The target is a stress-response A/B barrel domain-containing protein from Acidobacteriota.

Target sequence: MLLHLVCFKYKPETDAAARTQHRERLAALKTLDGVIDLKVGEDVVRSPRSYDTGLMITFPDRAALDAYAKNPQHVPVAQFGVSLSEHIVSVDFQI

Starting nanobody, numbered sequentially rather than by an antibody scheme: EVQLVESGGGLVQPGGSLRLSCAASGFTFSWYGMGWFRQAPGQEREFVAAIEAPGISTDYSDSAEGRFTISRDNAKNTVYLQMNSLKPEDTGVYFCARKLVFGNPYDPDVWGQGTQVTVSS

In silico complex, binder last:
Amino acid sequence: MLLHLVCFKYKPETDAAARTQHRERLAALKTLDGVIDLKVGEDVVRSPRSYDTGLMITFPDRAALDAYAKNPQHVPVAQFGVSLSEHIVSVDFQI
Amino acid sequence: EVQLVESGGGLVQPGGSLRLSCAASGFTFSWYGMGWFRQAPGQEREFVAAIEAPGISTDYSDSAEGRFTISRDNAKNTVYLQMNSLKPEDTGVYFCARKLVFGNPYDPDVWGQGTQVTVSS
Repeated sequence: MLLHLVCFKYKPETDAAARTQHRERLAALKTLDGVIDLKVGEDVVRSPRSYDTGLMITFPDRAALDAYAKNPQHVPVAQFGVSLSEHIVSVDFQI
Repeated sequence: EVQLVESGGGLVQPGGSLRLSCAASGFTFSWYGMGWFRQAPGQEREFVAAIEAPGISTDYSDSAEGRFTISRDNAKNTVYLQMNSLKPEDTGVYFCARKLVFGNPYDPDVWGQGTQVTVSS
């Protein structure tokens, strides 16, 4: 299985309503083909090294991740995240 | 409607420099990563450089590292490739490409028409 981890650091001007909407749209991706599990949440530690939103998605393999990236329901959500964020980081690894 | 138009190619001597430009239109430029690829005659298209969105993170092929610099100007909807210390093996058609967020970095979704770079004495 492949685990897709993403952390979002929002721009200072990204308000609470936009952050909530982003997490809700990410959560809705759980029903897409190839998604085994999906967790999304707001950071609760708020340390200097913390980002603001975390996303974890499990896929069966690399091909499922690649198909997800191109999925028309995912692309607008990813673009929304980019528009709200000053930094996005990710790591993808086998489990 | 989505268009990528490359310019700045040409003939240059070994050791010379060129700056490629890629003008983008028909989409929100700052929302996408961008890249440069090249293709020599009879070869497959190969990765040269990429620049991410959001932020300014860059990645280079082994052959480009240290000699080429990718940059972008979001106000002008333009991505650049500064190529220094050019070698004959850099000869090829250079393509600008648009990258999906979290997609395969070597499988862009939109390609330009390309600009020819020839490095020859």

All structures and changes in binding described here are computed predictions, not measurements.

## Candidate 1: D107Q

The edit D107Q replaces an acid with a neutral amide in the binder's CDR3, where Asp107 only grazes the target's Lys70. Next to the starting design, the variant is predicted to bind far worse, and it is set aside. The model cannot place it reliably on the target. The negative charge near Lys70 may matter more than so light a contact suggests, although glutamine's extra length could also be responsible.

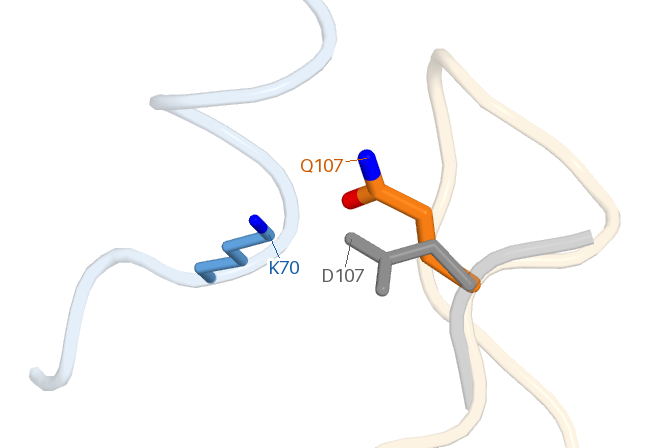
D107Q laid onto the earlier pose near target Lys70, with the old side chain gray, the new one orange and the target blue. Throughout, dashed lines are the polar contacts of just the one model drawn; only those that persist from model to model count as bonds in the text.

## Candidate 2: V101L and D107P

V101L enlarges the binder's Val101, which rests against target Ala78 and Val82, while D107P removes the acid near target Lys70. With this pair, predicted binding gets much worse, and neither edit is kept. No dependable binding arrangement emerges. Lost charge, a constrained backbone or crowding by leucine could each contribute, and their effects cannot be separated.

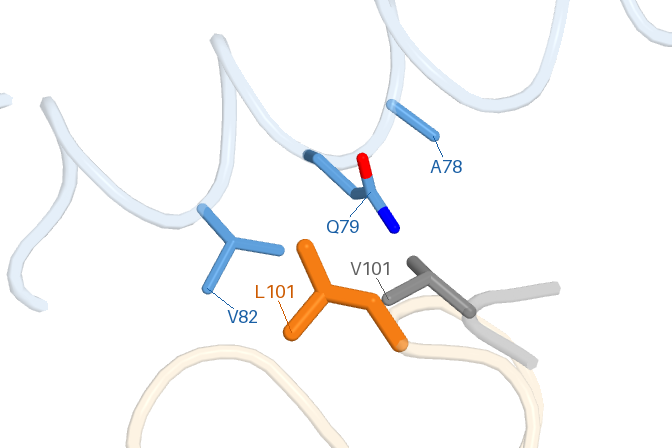
V101L overlaid on the earlier pose, beside target Ala78, Gln79 and Val82.

## Candidate 3: L100D

L100D puts an acid in place of Leu100, a CDR3 residue lying against the target's Lys70. The predicted effect is strongly unfavorable, so the starting design remains the current lead. The variant's position on the target is uncertain. An acid beside a lysine looks attractive, but much of a lysine side chain is hydrocarbon, and leucine probably supplies nonpolar contact that aspartate cannot.

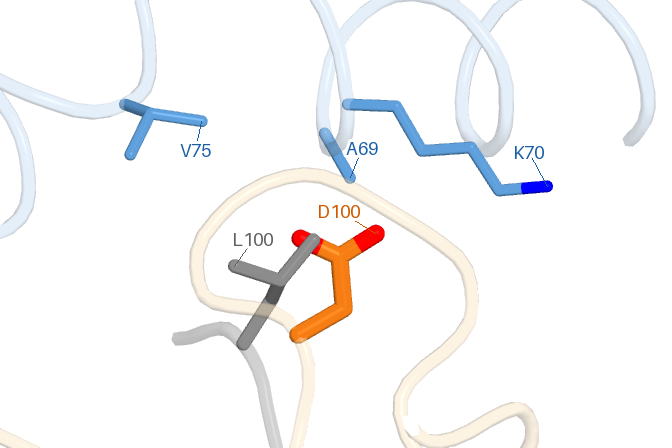
L100D overlaid on the earlier pose, beside target Ala69, Lys70 and Val75.

## Candidate 4: A53S and V101P

A53S adds a hydroxyl to CDR2's Ala53, which brushes target Val82, and V101P replaces the CDR3 valine that meets target Ala78 and Val82. Taken together, the edits improve predicted binding, and both enter the current lead. Ser53 and Pro101 keep the partners of the residues they replace, so those contacts do not explain the gain. Proline may steady the loop in a useful shape, but neither edit can be credited alone.

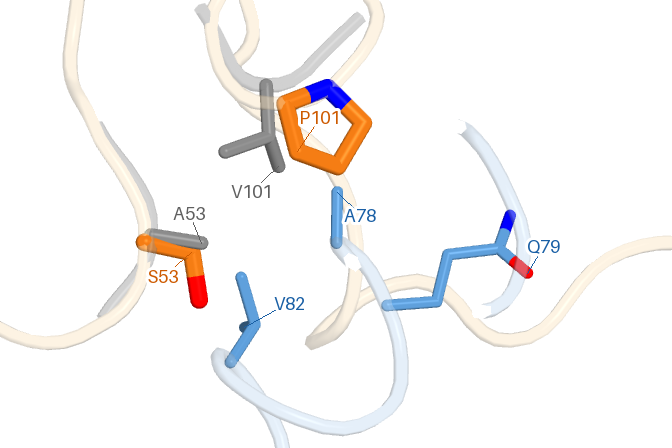
V101P and A53S, with target Ala78, Gln79 and Val82.

## Candidate 5: D107E

D107E adds a methylene to the binder's Asp107, which in the current lead forms a salt bridge with target Lys70. Next to that lead, the variant is expected to bind worse, and aspartate stays. Glu107 still makes the salt bridge, so charge alone seems insufficient. The shorter acid may hold the pair in better geometry, with less flexibility to lose on binding.

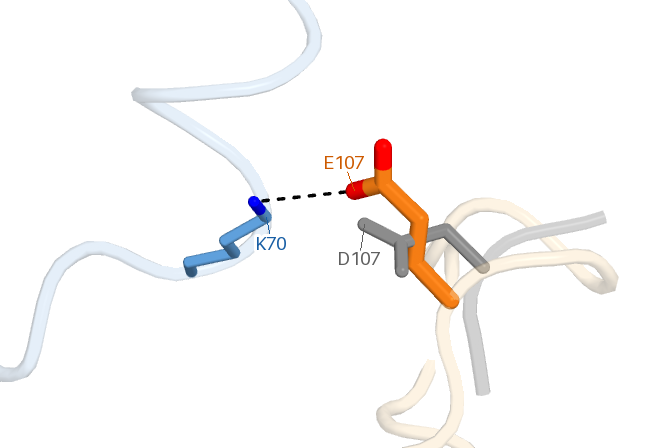
D107E, with target Lys70.

## Candidate 6: K99L

K99L exchanges a charged side chain for a nonpolar one at CDR3's Lys99, which has no consistent contact with the target. Here modelled binding gets worse, and the edit is dropped. Leu99 has no regular partner on the target either, leaving the loss unexplained by contacts. The lysine may help support the loop's shape.

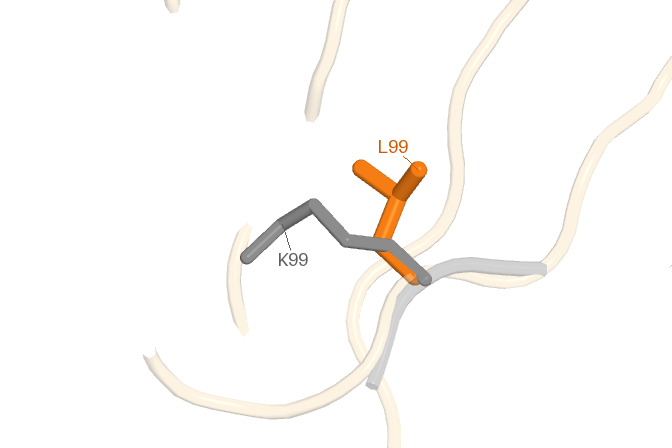
K99L, with no target residue near enough to be drawn.

## Candidate 7: W31Y and P54L

W31Y changes CDR1's Trp31, which lies against Gln79 and Ser83 on a target helix. P54L changes CDR2's Pro54, which nestles against target Val82 and the stretch from Ser85 to Ile88. The computed effect is strongly unfavorable, and both edits are discarded. The model finds no convincing complex. Losing proline's compact fit against the target strand is a plausible cause, though the tyrosine may share the blame.

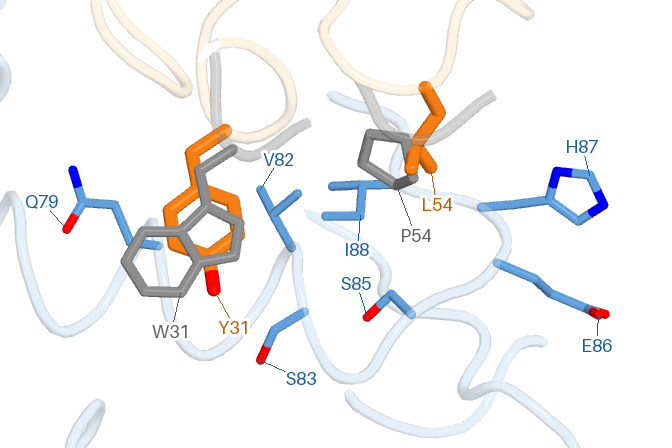
P54L and W31Y, with target Gln79, Val82, Ser83 and Ser85 through Ile88.

## Candidate 8: Y32F

Consider Y32F, which removes the hydroxyl from CDR1's Tyr32, a residue hydrogen-bonded to target Gln79. It greatly worsens predicted binding, so tyrosine is retained. The variant has no well-defined placement. Because the aromatic ring survives the edit, the result points to the hydroxyl, and probably its bond to the glutamine amide, as the important feature.

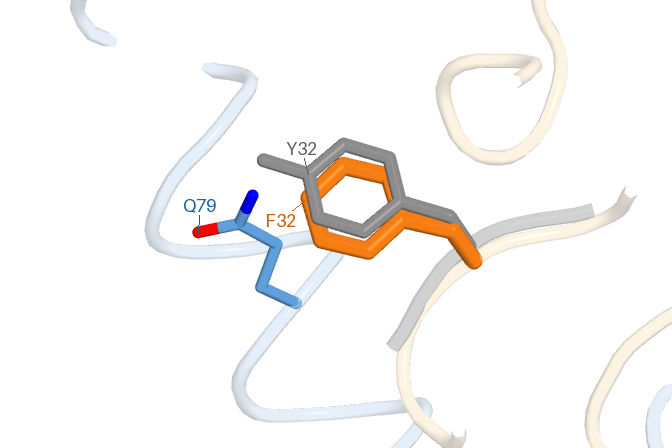
Y32F, with target Gln79.

## Candidate 9: F102W

F102W enlarges CDR3's Phe102, which sits among the target's strand residues Val6 and Ile88 and helical Ala78. Compared with the current lead, the variant is predicted to bind far worse and goes no further. It cannot be positioned with any certainty. This hydrophobic recess between helix and strands seems to accept a phenyl ring but not the broader indole.

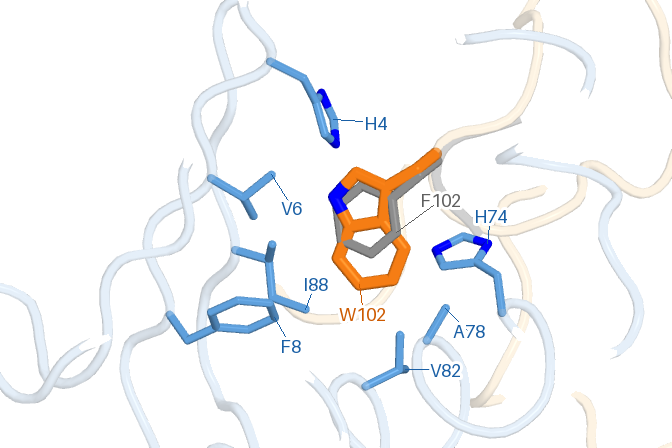
F102W amid target residues including His4, Val6, Ala78 and Ile88.

## Candidate 10: W31L

W31L substitutes a smaller, aliphatic side chain for the binder's Trp31, which covers target Gln79 and Ser83. With this edit, predicted binding gets better, and Leu31 joins the current lead. Leucine keeps both partners and also reaches target Val82, while the binder's Pro101 gains contact with Gln79. The branched side chain probably fits the helix surface more closely, letting CDR1 and CDR3 settle against it together.

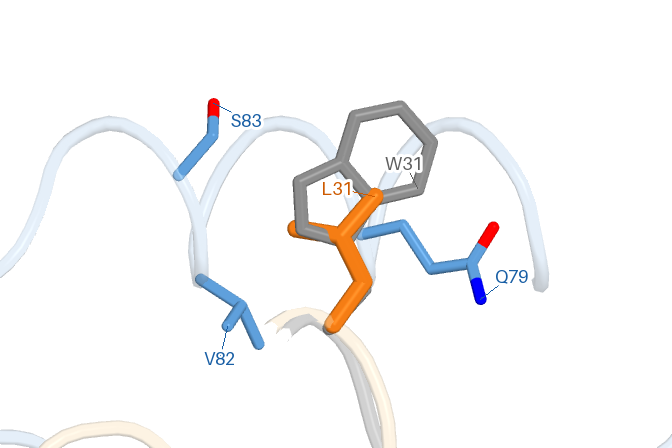
W31L, with target Gln79, Val82 and Ser83.

## Candidate 11: L100Y

L100Y introduces an aromatic ring at the binder's Leu100, which now touches target Lys70 and Val75. The predicted effect is highly unfavorable, and leucine stays. Tyr100 meets the same residues, but the binder's Phe102 loses contact with target Val6. The bulkier side chain may shift CDR3 enough to lift Phe102 partly out of its recess. An edit can thus preserve its own contacts while disturbing a neighbor's.

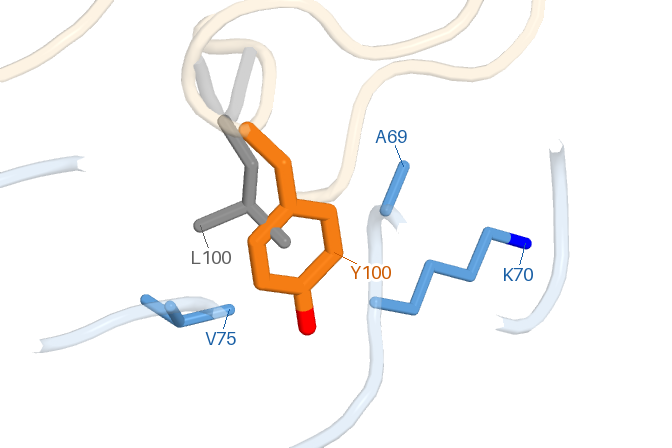
L100Y, with target Ala69, Lys70 and Val75.

## Candidate 12: L31Y

Consider L31Y, which returns an aromatic ring to the site where the binder's Leu31 meets target Gln79, Val82 and Ser83. It sharply worsens computed binding and is not adopted. Tyr31 retains Gln79 and Ser83 but misses Val82, and the binder's Pro101 parts from Gln79. This reverses the contacts gained with leucine, supporting the idea that an aliphatic shape fits best. Tryptophan lacks those contacts too, so any further cost peculiar to tyrosine remains unexplained.

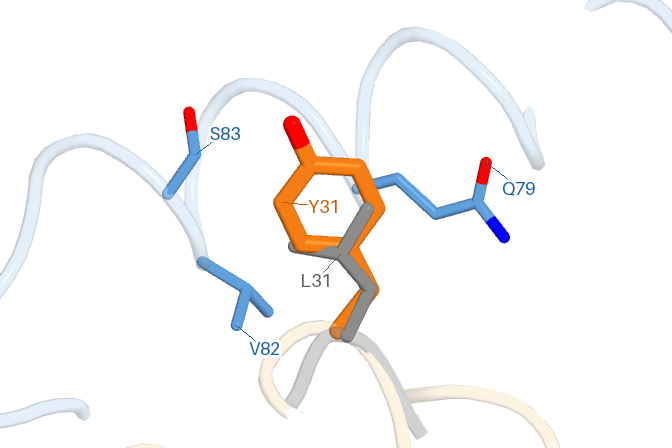
L31Y, with target Gln79, Val82 and Ser83.

## Candidate 13: I56G

I56G removes the side chain of CDR2's Ile56, which makes no lasting contact with the target. Next to the current lead, the variant is predicted to bind better, and it takes over as the lead. Gly56 makes no such contact either, so the cause is presumably indirect. Glycine allows backbone angles that isoleucine disfavors, which might ease the loop carrying Pro54 into place.

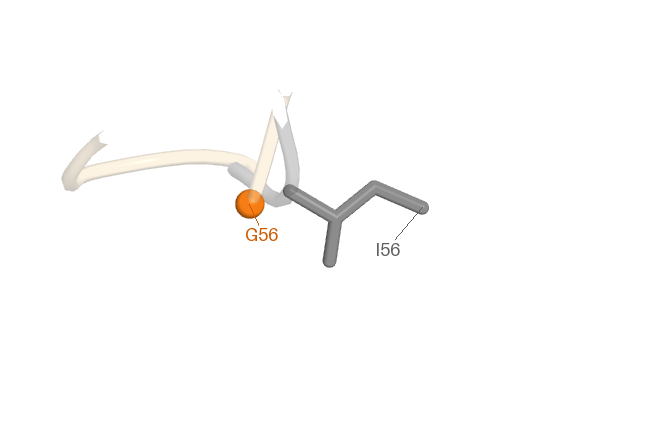
I56G, with no target residue near enough to be drawn.

## Candidate 14: S30F and S53G

S30F adds a large ring in CDR1, and S53G removes a side chain in CDR2. Both serines only skim the target's Val82. When the two are changed together, expected binding gets much worse, and the serines are kept. No trustworthy pose results. Phenylalanine could crowd the edge of the interface, or another glycine could leave CDR2 too mobile, but this candidate does not distinguish the possibilities.

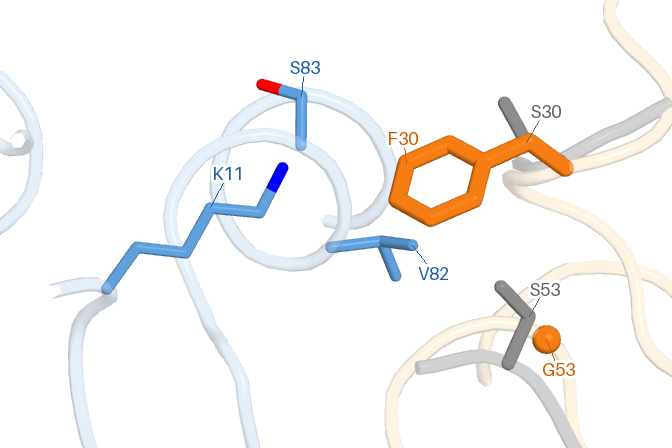
S30F and S53G overlaid on the earlier pose, beside target Lys11, Val82 and Ser83.

## Candidate 15: L31A and P54W

L31A trims the binder's leucine that lies on target Gln79, Val82 and Ser83. P54W puts a bulky indole where the binder's proline meets target Val82 and Ser85 through Ile88. The modelled effect is strongly unfavorable, leaving the current lead unchanged. The complex is too uncertain for its contacts to be read. Alanine may be too short to reach the helix and tryptophan too large for proline's place, and either could account for the loss.

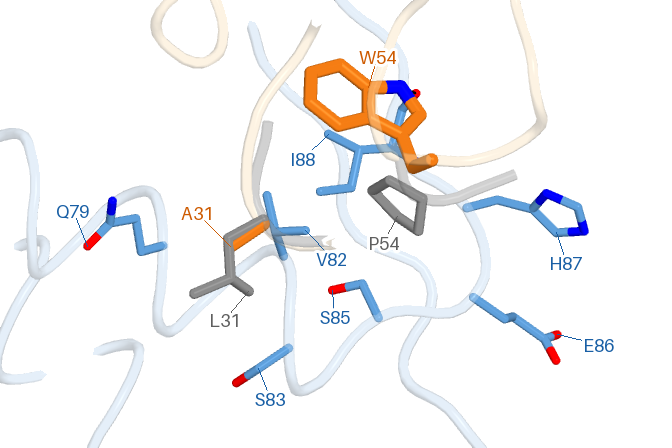
P54W and L31A, with target Gln79, Val82, Ser83 and Ser85 through Ile88.

## Candidate 16: P54K

Consider P54K, which places a long, charged side chain where the binder's Pro54 fits against target Val82, Ser85, Glu86, His87 and Ile88. It greatly weakens predicted binding, and proline stays. Despite the possible attraction to Glu86, the model settles on no reliable arrangement. This edit isolates position 54 and suggests that a small, rigid, nonpolar ring is what suits the site, in keeping with the paired edits that put leucine or tryptophan there.

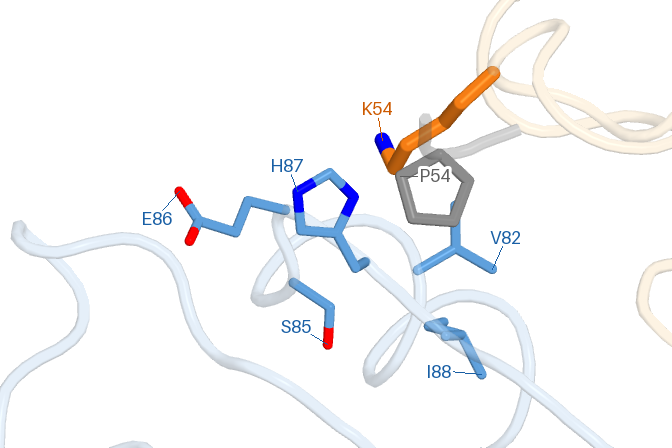
P54K, with target Val82 and Ser85 through Ile88.

## The resulting design

The best design overall is candidate 13, which carries W31L, A53S, I56G and V101P. It is predicted to bind far better than the starting nanobody, and its interface is modelled with confidence.

Final sequence: EVQLVESGGGLVQPGGSLRLSCAASGFTFSLYGMGWFRQAPGQEREFVAAIESPGGSTDYSDSAEGRFTISRDNAKNTVYLQMNSLKPEDTGVYFCARKLPFGNPYDPDVWGQGTQVTVSS

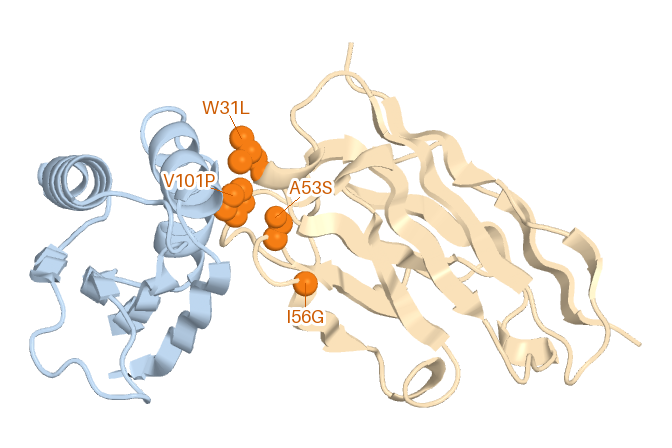
The whole final complex, with the target pale blue, the binder pale orange and the side chains that differ from the start as orange spheres.

## What the target asks of a binder

The predictions favor closely fitted nonpolar side chains along the target's helical surface from Val75 to Ser83 and on the neighboring strands. The binder's Leu31 and Pro101 share target Gln79 and Val82, and its Leu100 lies against target Lys70 and Val75. Position 54 is best served by proline, against target Val82 and Ser85 through Ile88, and position 102 by phenylalanine, among target His4, Val6, Ala78 and Ile88.

Polar contacts complete the modelled interface. The predictions favor tyrosine at binder position 32 for its hydrogen bond to target Gln79, and the short acid aspartate at 107 for its salt bridge to target Lys70. The binder's Asp107 is joined in CDR3 by Asn104, which hydrogen-bonds to target Asp66, though no edit tests its importance. Away from direct contact, Gly56 and Lys99 are preferred in the binder, perhaps for their effects on loop shape.

The changes to avoid, on these predictions, are tyrosine at 31 or 100, tryptophan at 102, a charge in place of Pro54 or Leu100, loss of the Tyr32 hydroxyl, and a longer or uncharged residue at 107. At this site, a matching shape appears to count for more than added bulk or an opposite charge placed merely nearby.